Side-chain recognition of the mRNA interferase YafQ by an antibody Fv

The target was the mRNA interferase YafQ from Myroides: MYQLQLTSQFKKDFKKIKNNKKRLKKVLDLIDLLIEGGVGNVPIEMRPHKLIGNWNGRLECHLESDYLIIWFEEKNPNIIRLEHVGSHSELFEWFC

The starting binder was an antibody Fv: VH: QVQLVQSGAEVKKPGASVKVSCKASGYTLAVRTVHWVRQAPGQRLEWMGWIIPINGKTRYSQKFQDRVTITRDTSTTTAYMELSSLRSEDTAVYYCALEKNPNLPLGLKIWGQGTMVTVSS VL: DIVMTQSPDSLAVSLGERATINCKSSQSLLLSDLGIQNLAWYQQKPGQPPNLLIYWASLRASGVPDRFSGSGSGTDFTLTISSLQAEDVAVYYCHQFVSSTNTFGGGTKVEIK

Modelled complex:
Amino acid sequence: MYQLQLTSQFKKDFKKIKNNKKRLKKVLDLIDLLIEGGVGNVPIEMRPHKLIGNWNGRLECHLESDYLIIWFEEKNPNIIRLEHVGSHSELFEWFC
Amino acid sequence: QVQLVQSGAEVKKPGASVKVSCKASGYTLAVRTVHWVRQAPGQRLEWMGWIIPINGKTRYSQKFQDRVTITRDTSTTTAYMELSSLRSEDTAVYYCALEKNPNLPLGLKIWGQGTMVTVSS
Amino acid sequence: DIVMTQSPDSLAVSLGERATINCKSSQSLLLSDLGIQNLAWYQQKPGQPPNLLIYWASLRASGVPDRFSGSGSGTDFTLTISSLQAEDVAVYYCHQFVSSTNTFGGGTKVEIK
């Protein structure tokens, strides 16, 4: 089992969905899975995977086709740090 | 699928102590918060305190803080609530209840079956 | 500390009619960093532990019938049973957990008229 930590950015992202009951439920259900067994508990249909580049070491999965959650897993102690939740454009597509 | 199983009913005399256990069936309590809540016959729910078993951190209600001790075993499968200097008004059902995560509170979904403690002279 | 006040203490409602229970807190229950109202509602039947109905003021716990709904924010909260059923006869409690200590309301007993 993992201890849960929420980053300030995750809390800001989370506030955007407080009135979206469907998305909120999906986030809470995933958090339960992550606490119990980390990425290994995430269903394969949610496409859990490691990120690369600037996001190296972080994990991601899909709550919806264009709605993602990003977290970091630590060992000794076992920690799930939730870092981001949002649409692909909100998280990755930046203007140069 | 997580069940909380509490120790059996107890009859105590005034001035004694009681220690109630709360065991998670098939799971550890480690990263969860375990709450203790009591209810005297016909009375409201009273929150007594909580423990986070992975680090042993506790918080107590002001009403009970001088008489209650909440602990856990080293395997974090069982939590305990000990109430000392018992009085007749401590006659109540004592519940343990599980909060999934201390950093994202969702209310108390999983409750033990309750332990009746009767204090009579 | 946060004081929780429920009203009414008891309520008699005809089958199929609407039951409304109010809960007031002495302080705001808004957890500002997450934007949630840290209030829950429980149903308790005789001889049973409480059963979680609503969390974060308005979200139904899994397995809870649609006739139960929660609303409110800040200091004023409401539990509504839209069409009372016989099995809804119980005592209902609100519960705050915004502070490191927890507080339950005094309960509202719901009966069939």
């Amino acid at each position: 089992m993992y201890q849960l930590q929420l980053t300030s950015q995750f809390k800001k992202d989370f506030k955007k969905i407080k009135n979206n009951k469907k998305r909120l439920k999906k986030v809470l259900d995933l958090i339960d899975l992550l606490i119990e067994g980390g990425v290994g508990n995430v269903p394969i249909e949610m496409r859990p995977h490691k990120l690369i580049g600037n996001w190296n070491g972080r994990l991601e999965c899909h709550l919806e086709s264009d709605y993602l959650i990003i977290w970091f897993e630590e060992k000794n102690p076992n920690i799930i740090r939730l870092e981001h939740v949002g649409s692909h454009s909100e998280l990755f597509e930046w203007f140069c | 699928q997580v069940q909380l199983v509490q120790s059996g009913a107890e009859v105590k005399k005034p001035g004694a102590s009681v220690k109630v256990s709360c065991k998670a069936s098939g799971y550890t309590l480690a990263v969860r918060t375990v709450h203790w809540v009591r209810q005297a016959p016909g009375q409201r729910l009273e929150w007594m305190g909580w423990i986070i078993p992975i680090n042993g951190k506790t918080r107590y209600s002001q009403k009970f803080q001088d008489r209650v001790t909440i602990t856990r075993d080293t395997s974090t499968t069982t939590a305990y609530m000990e109430l000392s200097s018992l009085r007749s008004e401590d006659t109540a059902v004592y519940y343990c209840a599980l909060e999934k995560n201390p950093n994202l509170p969702l209310g108390l979904k999983i409750w033990g079956q309750g332990t009746m403690v009767t204090v009579s002279s | 500390d946060i004081v929780m006040t429920q009203s009414p203490d008891s309520l008699a409602v005809s089958l199929g009619e609407r039951a409304t229970i109010n809960c007031k807190s002495s302080q705001s229950l808004l957890l500002s960093d997450l934007g949630i109202q840290n209030l829950a509602w429980y149903q308790q039947k005789p001889g049973q532990p409480p059963n979680l109905l609503i969390y974060w003021a308005s979200l139904r716990a899994s397995g809870v019938p649609d006739r139960f709904s929660g609303s409110g924010s800040g200091t004023d909260f409401t539990l509504t049973i839209s069409s009372l059923q016989a099995e809804d006869v119980a005592v209902y409690y609100c519960h705050q957990f915004v502070s490191s200590t927890n507080t339950f309301g005094g309960g509202t007993k719901v009966e069939i008229k």

The site combined helical and strand surfaces. The target's helices presented hydrophobic Phe14, Leu24, Leu28, Ile31 and Ile35, basic Lys11, Lys15, Lys18, Lys21 and Lys25, and acidic Asp32 and Glu36. Beside them, Met1 and Tyr2 led into a strand bearing Gln3, Leu4 and Leu6. At the start, the heavy chain covered the N-terminal segment and the acidic residues, the light chain faced the lysine-rich side, and both reached target Leu28.

All structures and binding effects described here were computed, and none was measured. Residues are numbered sequentially along each chain, not by an antibody convention. Each step was compared with the current lead, initially the starting Fv.

1. The first step combined heavy-chain I54L + light-chain S32T. Ile54, in CDR-H2, rested against target Gln3, and Ser32, in CDR-L1, made a backbone hydrogen bond to target Lys15. The resulting Fv was predicted to bind about as tightly as the current lead, which stayed in place. Leu54 and Thr32 reproduced both interactions. Leucine offers the same hydrophobic bulk as isoleucine, and a bond made through the backbone can survive a modest change of side chain.

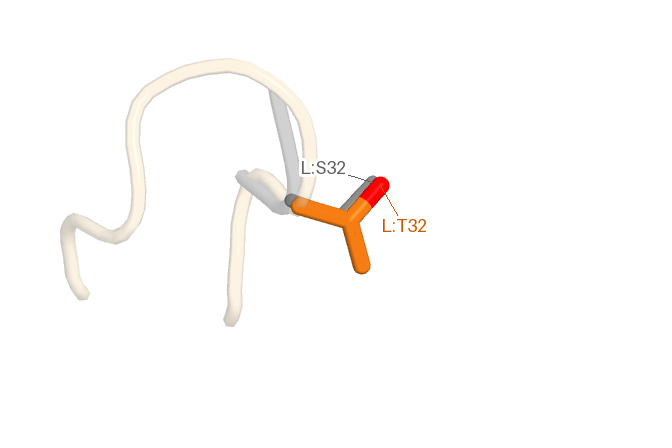
Light-chain S32T, with the old side chain in gray and the new one in orange; target residues, blue in the close-ups, are too distant to appear here. Only one of the repeated predictions is pictured each time, with dashes for its possible hydrogen bonds; a bond that most other predictions lack is treated as absent in the text.

2. Heavy-chain L104Y replaced a CDR-H3 leucine that lightly brushed target Leu4, Leu6, Leu28 and Ile31. Predicted engagement of the target waned sharply, and the substitution was dropped. The variant could not be placed on the target with confidence, so its contacts were unknown. A long, rigid ring tipped with a hydroxyl may have been too large or too polar for this aliphatic patch.

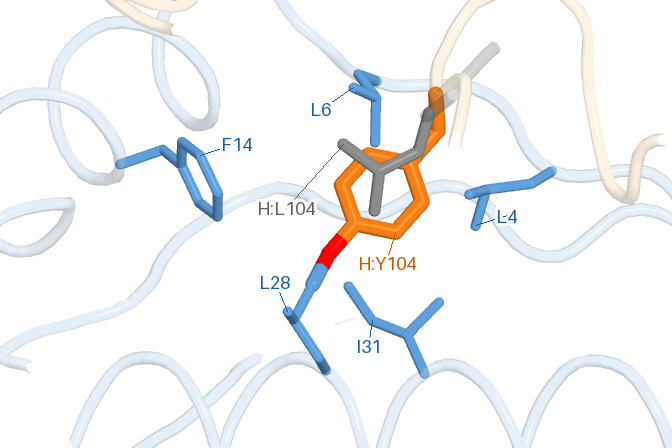
Heavy-chain L104Y with target Leu4, Leu6, Phe14, Leu28 and Ile31.

3. Light-chain Y55L altered a framework tyrosine that lay against target Leu28. With this substitution, the target was expected to be held more weakly, and tyrosine was kept. Leu55 only grazed target Leu28, although heavy-chain Leu104 gained contact with target Leu4. The shorter side chain apparently could not reach as far as the ring, but lost contact alone was a tentative explanation.

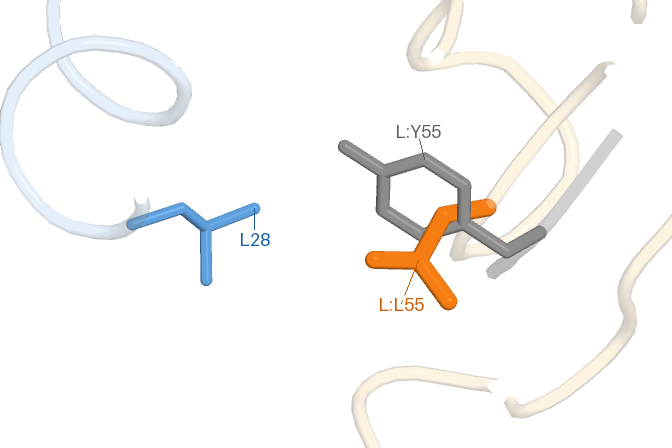
Light-chain Y55L with target Leu28.

4. Heavy-chain I54S put a small polar residue in place of the isoleucine touching target Gln3. When it was modeled, the complex was destabilized, and the lead was unchanged. Ser54 made no lasting contact with the target. Glutamine has methylene groups below its amide against which a nonpolar side chain can lie; isoleucine and leucine both reached this residue, whereas serine was probably too short.

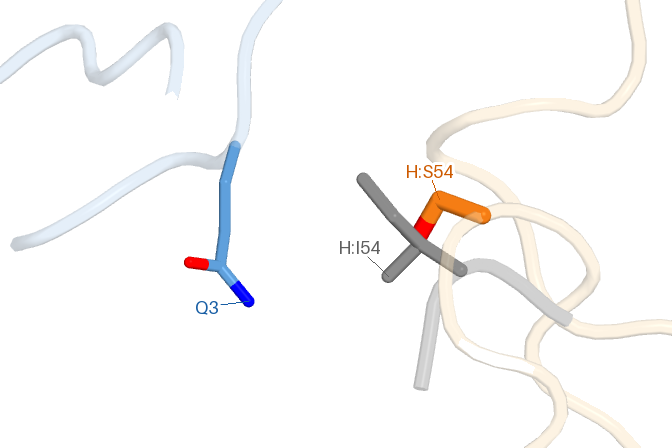
Heavy-chain I54S with target Gln3.

5. Light-chain S32T + L59E involved the serine hydrogen-bonded to target Lys15 and a CDR-L2 leucine lying across target Lys21 and Leu24. The product was a looser predicted binder than the current lead and was set aside. Thr32 preserved the backbone bond. Glu59 formed a salt bridge with target Lys21 and still touched Leu24, but heavy-chain Leu106 lost its contact with target Leu28. Since S32T had been tolerated in step 1, L59E was the likelier cause, though it was not tested alone. An exposed ion pair may not repay the cost of placing a carboxylate beside a leucine.

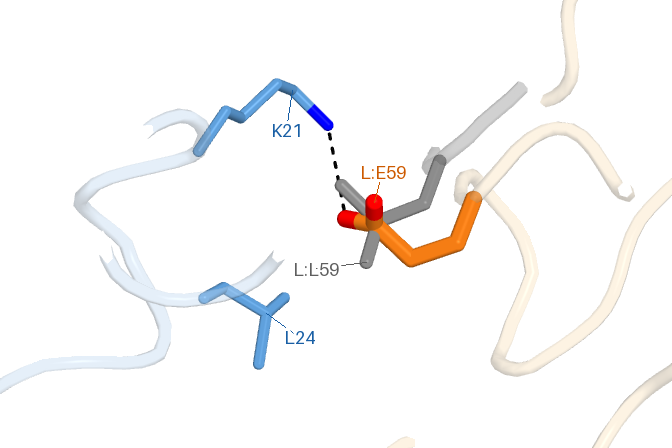
Light-chain L59E with target Lys21 and Leu24.

6. Heavy-chain I54L + N103E changed the residue contacting target Gln3 and a CDR-H3 asparagine that was hydrogen-bonded to the backbone of target Leu4. Computed engagement intensified, and the variant became the current lead. Leu54 stayed on Gln3, while Glu103 traded the hydrogen bond for close packing against Leu4. The neutral result of step 1 pointed toward N103E, without isolating it. Glutamate's additional methylene may have fitted the leucine better, and its charge may have suited a lysine-rich target, although no salt bridge appeared.

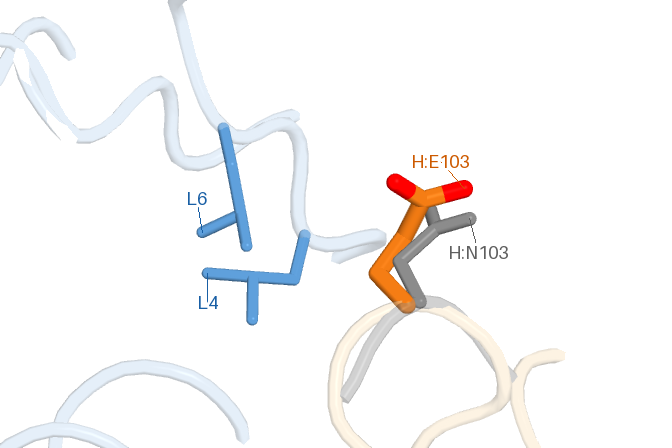
Heavy-chain N103E with target Leu4 and Leu6.

7. Light-chain D33E + L34Y enlarged adjacent CDR-L1 residues. Asp33 lay against target Lys11 and formed a salt bridge with it, while Leu34 nestled among target Leu6, Lys11 and Phe14. The target was predicted to be held far more weakly, so neither substitution was adopted. Glu33 maintained the salt bridge, and Tyr34 touched Leu6 and Lys11 but no longer Phe14. Farther away, heavy-chain Val31 and Arg32 lost contact with target Tyr2 and Met1, respectively. The ring may have fitted poorly and shifted the whole Fv, although the longer acid could also have contributed.

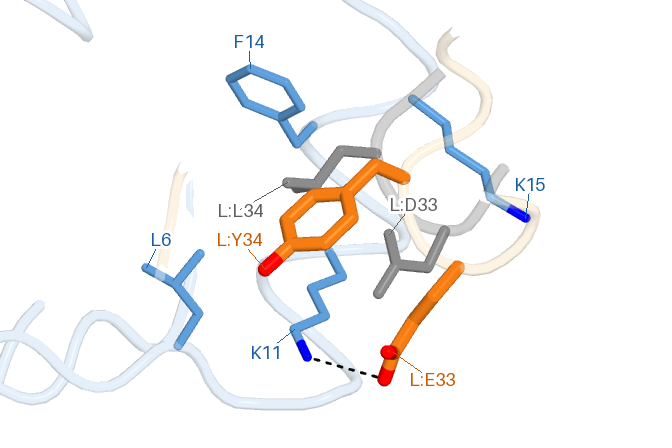
Light-chain D33E + L34Y with target Leu6, Lys11, Phe14 and Lys15.

8. Heavy-chain T28I + light-chain S62I introduced isoleucine at two peripheral positions. Thr28, in CDR-H1, had skimmed target Met1, and Ser62, in CDR-L2, had skimmed target Lys25. The modeled complex became less stable, and the pair was discarded. Ile28 remained marginal, Ile62 had no persistent partner, and heavy-chain Arg32 came away from target Met1. The added hydrophobic surface seemingly found nothing to bury itself against.

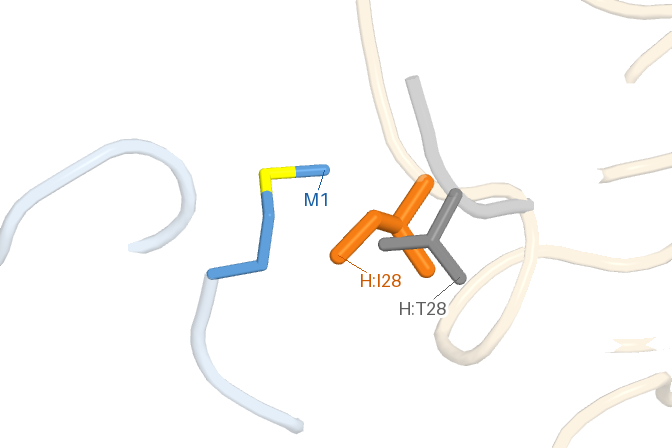
Heavy-chain T28I with target Met1.

9. Light-chain L34V + G35R shortened the leucine contacting target Leu6, Lys11 and Phe14, and added a long side chain to a glycine at the fringe of target Lys15 and Lys18. This Fv was computed to bind more loosely than the current lead and went no further. Val34 retained Lys11 and Phe14 but fell short of Leu6. Arg35 lay along both neighboring lysines, and light-chain Ser32 lost its backbone bond to target Lys15. Poorer filling, repulsion between positive charges and loss of glycine's conformational freedom were all plausible causes that this pair could not separate.

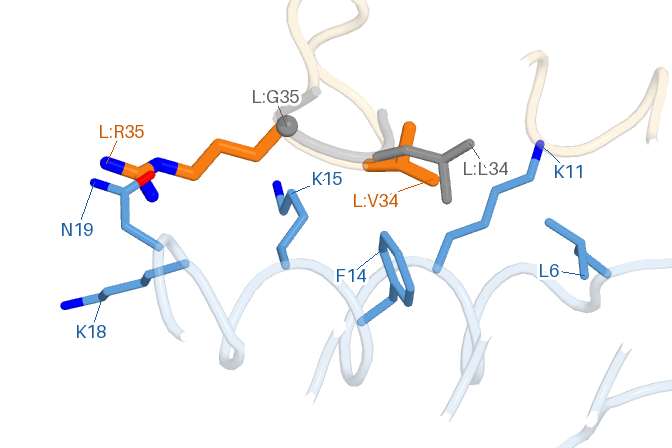
Light-chain L34V + G35R with target Leu6, Lys11, Phe14, Lys15, Lys18 and Asn19.

10. Heavy-chain T28D + light-chain S58D placed acids at positions that had only glancing contact with target Met1 and Lys21, respectively. Predicted engagement strengthened, and this variant took over as the current lead. Asp28 still hardly touched Met1, whereas Asp58, in CDR-L2, settled against Lys21 and made a backbone hydrogen bond to it. The new contacts suggested a role for S58D, but the gain belonged to the pair. Unlike step 5, this step brought negative charge near target Lys21 without sacrificing light-chain Leu59.

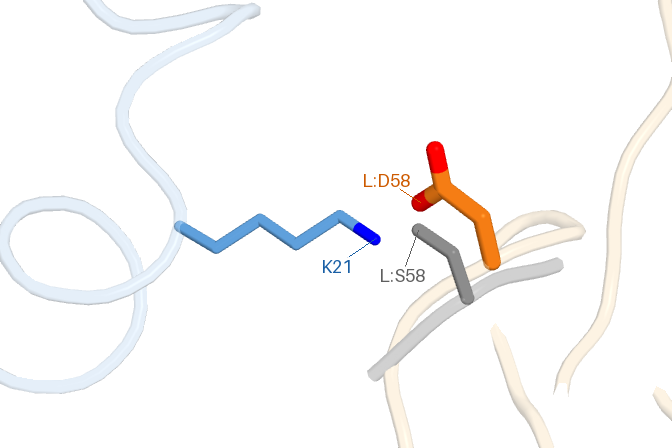
Light-chain S58D with target Lys21.

11. Heavy-chain L104I exchanged one isomer for another at a position that by then rested on target Leu28. The target was expected to be held about equally tightly, and leucine remained. Ile104 contacted target Leu4 and Leu6 instead. Moving the branch point apparently swapped one hydrophobic contact surface for a comparable one. Together with step 2, this suggested that the patch accommodated aliphatic residues of this size more readily than tyrosine.

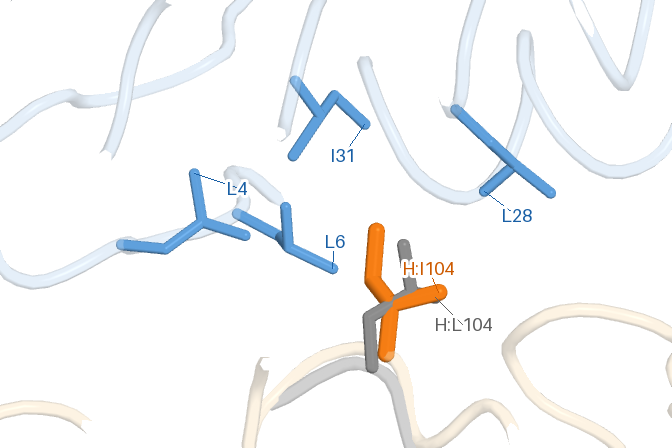
Heavy-chain L104I with target Leu4, Leu6, Leu28 and Ile31.

12. Light-chain D33H + Y55D replaced the aspartate paired with target Lys11 and the tyrosine lying on target Leu28. In the model, the stability of the complex was essentially unaffected, and the current lead stood. His33 merely brushed target Lys11 and Lys15, with no salt bridge, and Asp55 made no sustained contact. The contacts did not explain this result, particularly after the loss with Y55L in step 3. Extra negative charge at position 55 might have compensated, but neither original interaction could be considered indispensable.

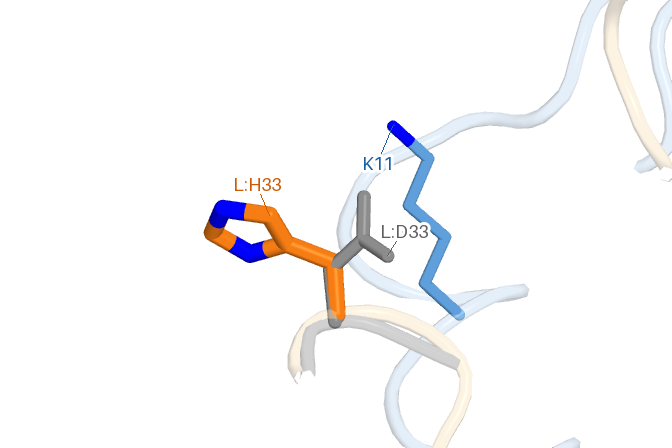
Light-chain D33H with target Lys11.

13. Heavy-chain L106R put a long basic side chain in place of a CDR-H3 leucine that contacted target Leu28. The result was a tighter predicted binder, which became the current lead. Arg106 preserved the contact with Leu28 and added a salt bridge to target Asp32, one helical turn along. Arginine probably suited this boundary because its stem could cover the hydrophobic residue while its guanidinium group reached the acid.

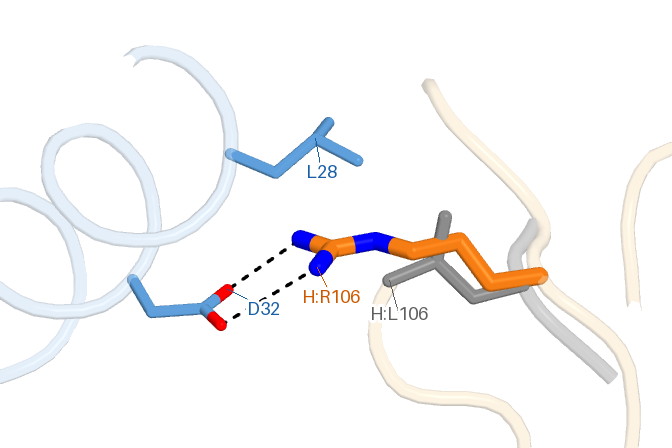
Heavy-chain L106R with target Leu28 and Asp32.

14. Heavy-chain R106K + light-chain L34A altered the arginine spanning target Leu28 and Asp32 and trimmed the leucine set among target Leu6, Lys11 and Phe14. Computed engagement fell steeply, and the lead was retained. Lys106 kept both of arginine's partners, but Ala34 only grazed target Phe14 and Lys15. Heavy-chain Val31 and Leu54 lost target Met1 and Gln3, and heavy-chain Lys100 lost its salt bridge to target Asp32. New contacts from heavy-chain Arg32 to target Met1 and from heavy-chain Asn101 to target Ile35 did not make up the difference. Emptying the space filled by Leu34 may have let the Fv shift, though the effects of the two substitutions were entangled.

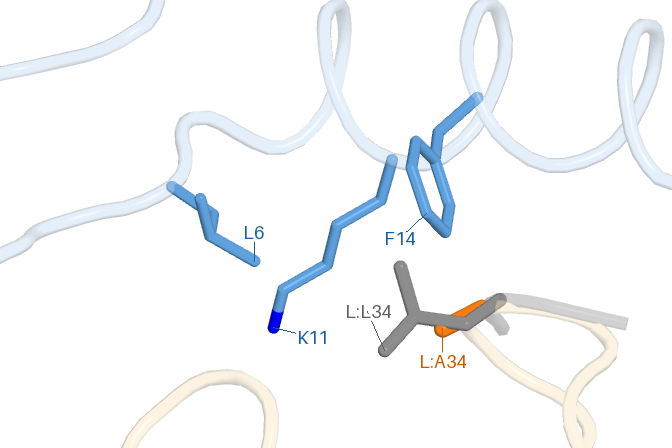
Light-chain L34A with target Leu6, Lys11 and Phe14.

15. Heavy-chain K57E reversed the charge of a CDR-H2 residue that had no regular partner on the target. The modeled hold on the target was about the same, and the substitution was not carried forward. Glu57 was equally detached. Negative charge away from the contact surface seemed to offer little, even against a target rich in lysine.

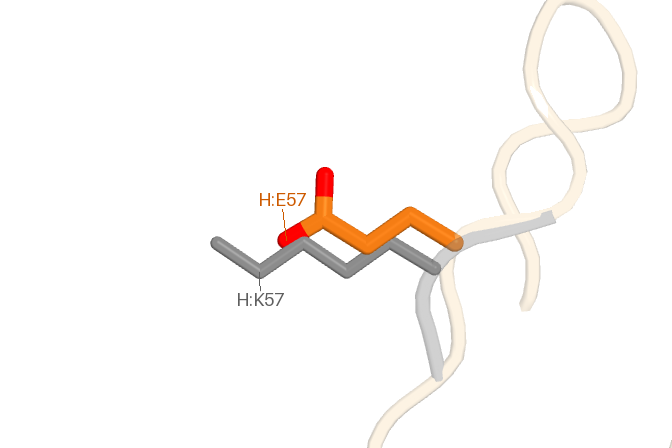
Heavy-chain K57E, with no target residue near enough to be drawn.

16. Heavy-chain R106K was examined alone, again replacing the arginine that touched target Leu28 and paired with Asp32. The predicted complex was destabilized, and arginine stayed. Lys106 formed the salt bridge but here lost contact with Leu28, suggesting that it covered the hydrophobic surface less reliably than arginine. The loss was smaller than in step 14, implying that light-chain L34A had imposed a further cost there.

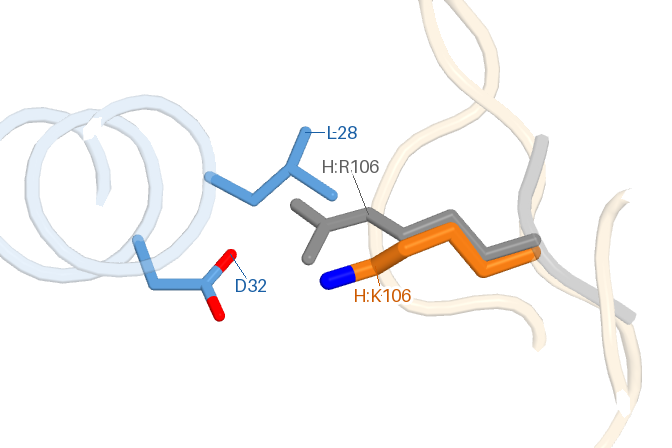
Heavy-chain R106K with target Leu28 and Asp32.

The best design overall was the lead from step 13, carrying heavy-chain T28D + I54L + N103E + L106R and light-chain S58D: VH: QVQLVQSGAEVKKPGASVKVSCKASGYDLAVRTVHWVRQAPGQRLEWMGWIIPLNGKTRYSQKFQDRVTITRDTSTTTAYMELSSLRSEDTAVYYCALEKNPELPRGLKIWGQGTMVTVSS VL: DIVMTQSPDSLAVSLGERATINCKSSQSLLLSDLGIQNLAWYQQKPGQPPNLLIYWADLRASGVPDRFSGSGSGTDFTLTISSLQAEDVAVYYCHQFVSSTNTFGGGTKVEIK

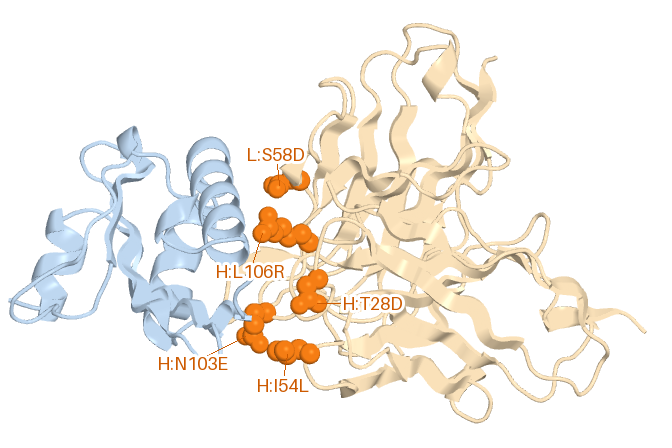
The final complex, with the target in pale blue, the binder in pale orange and the side chains that differ from the start as orange spheres.

This design was predicted to bind far better than the starting Fv, with a confidently modeled interface. Among its unsubstituted residues, heavy-chain Tyr27 now touched target Met1 and hydrogen-bonded to Glu36, which had initially paired with heavy-chain Arg32. Light-chain Arg60 made a backbone hydrogen bond to target Lys25.

The predictions favored a hydrophobic center of closely matched size. Light-chain Leu34 fitted against target Leu6, Lys11 and Phe14, and every variant that enlarged or shortened it fared worse, though always alongside another substitution. Light-chain Trp56, never varied, covered target Phe14, Leu24 and Leu28, with light-chain Leu59 beside it and Tyr55 preferred to leucine. Heavy-chain position 104 accepted leucine or isoleucine, as did heavy-chain position 54 against target Gln3.

Around that center, the predictions favored charged residues that also packed against the target. The clearest was heavy-chain Arg106, which covered target Leu28 and joined heavy-chain Lys100 at target Asp32. Heavy-chain Glu103 on target Leu4 and light-chain Asp58 on target Lys21 each arrived as part of a favorable pair. The models argued against tyrosine at heavy-chain 104, serine at heavy-chain 54 and lysine at heavy-chain 106. Less directly, they also disfavored exposed hydrophobic residues at the rim, arginine among the target's lysines, and giving up a well-seated leucine for a salt bridge.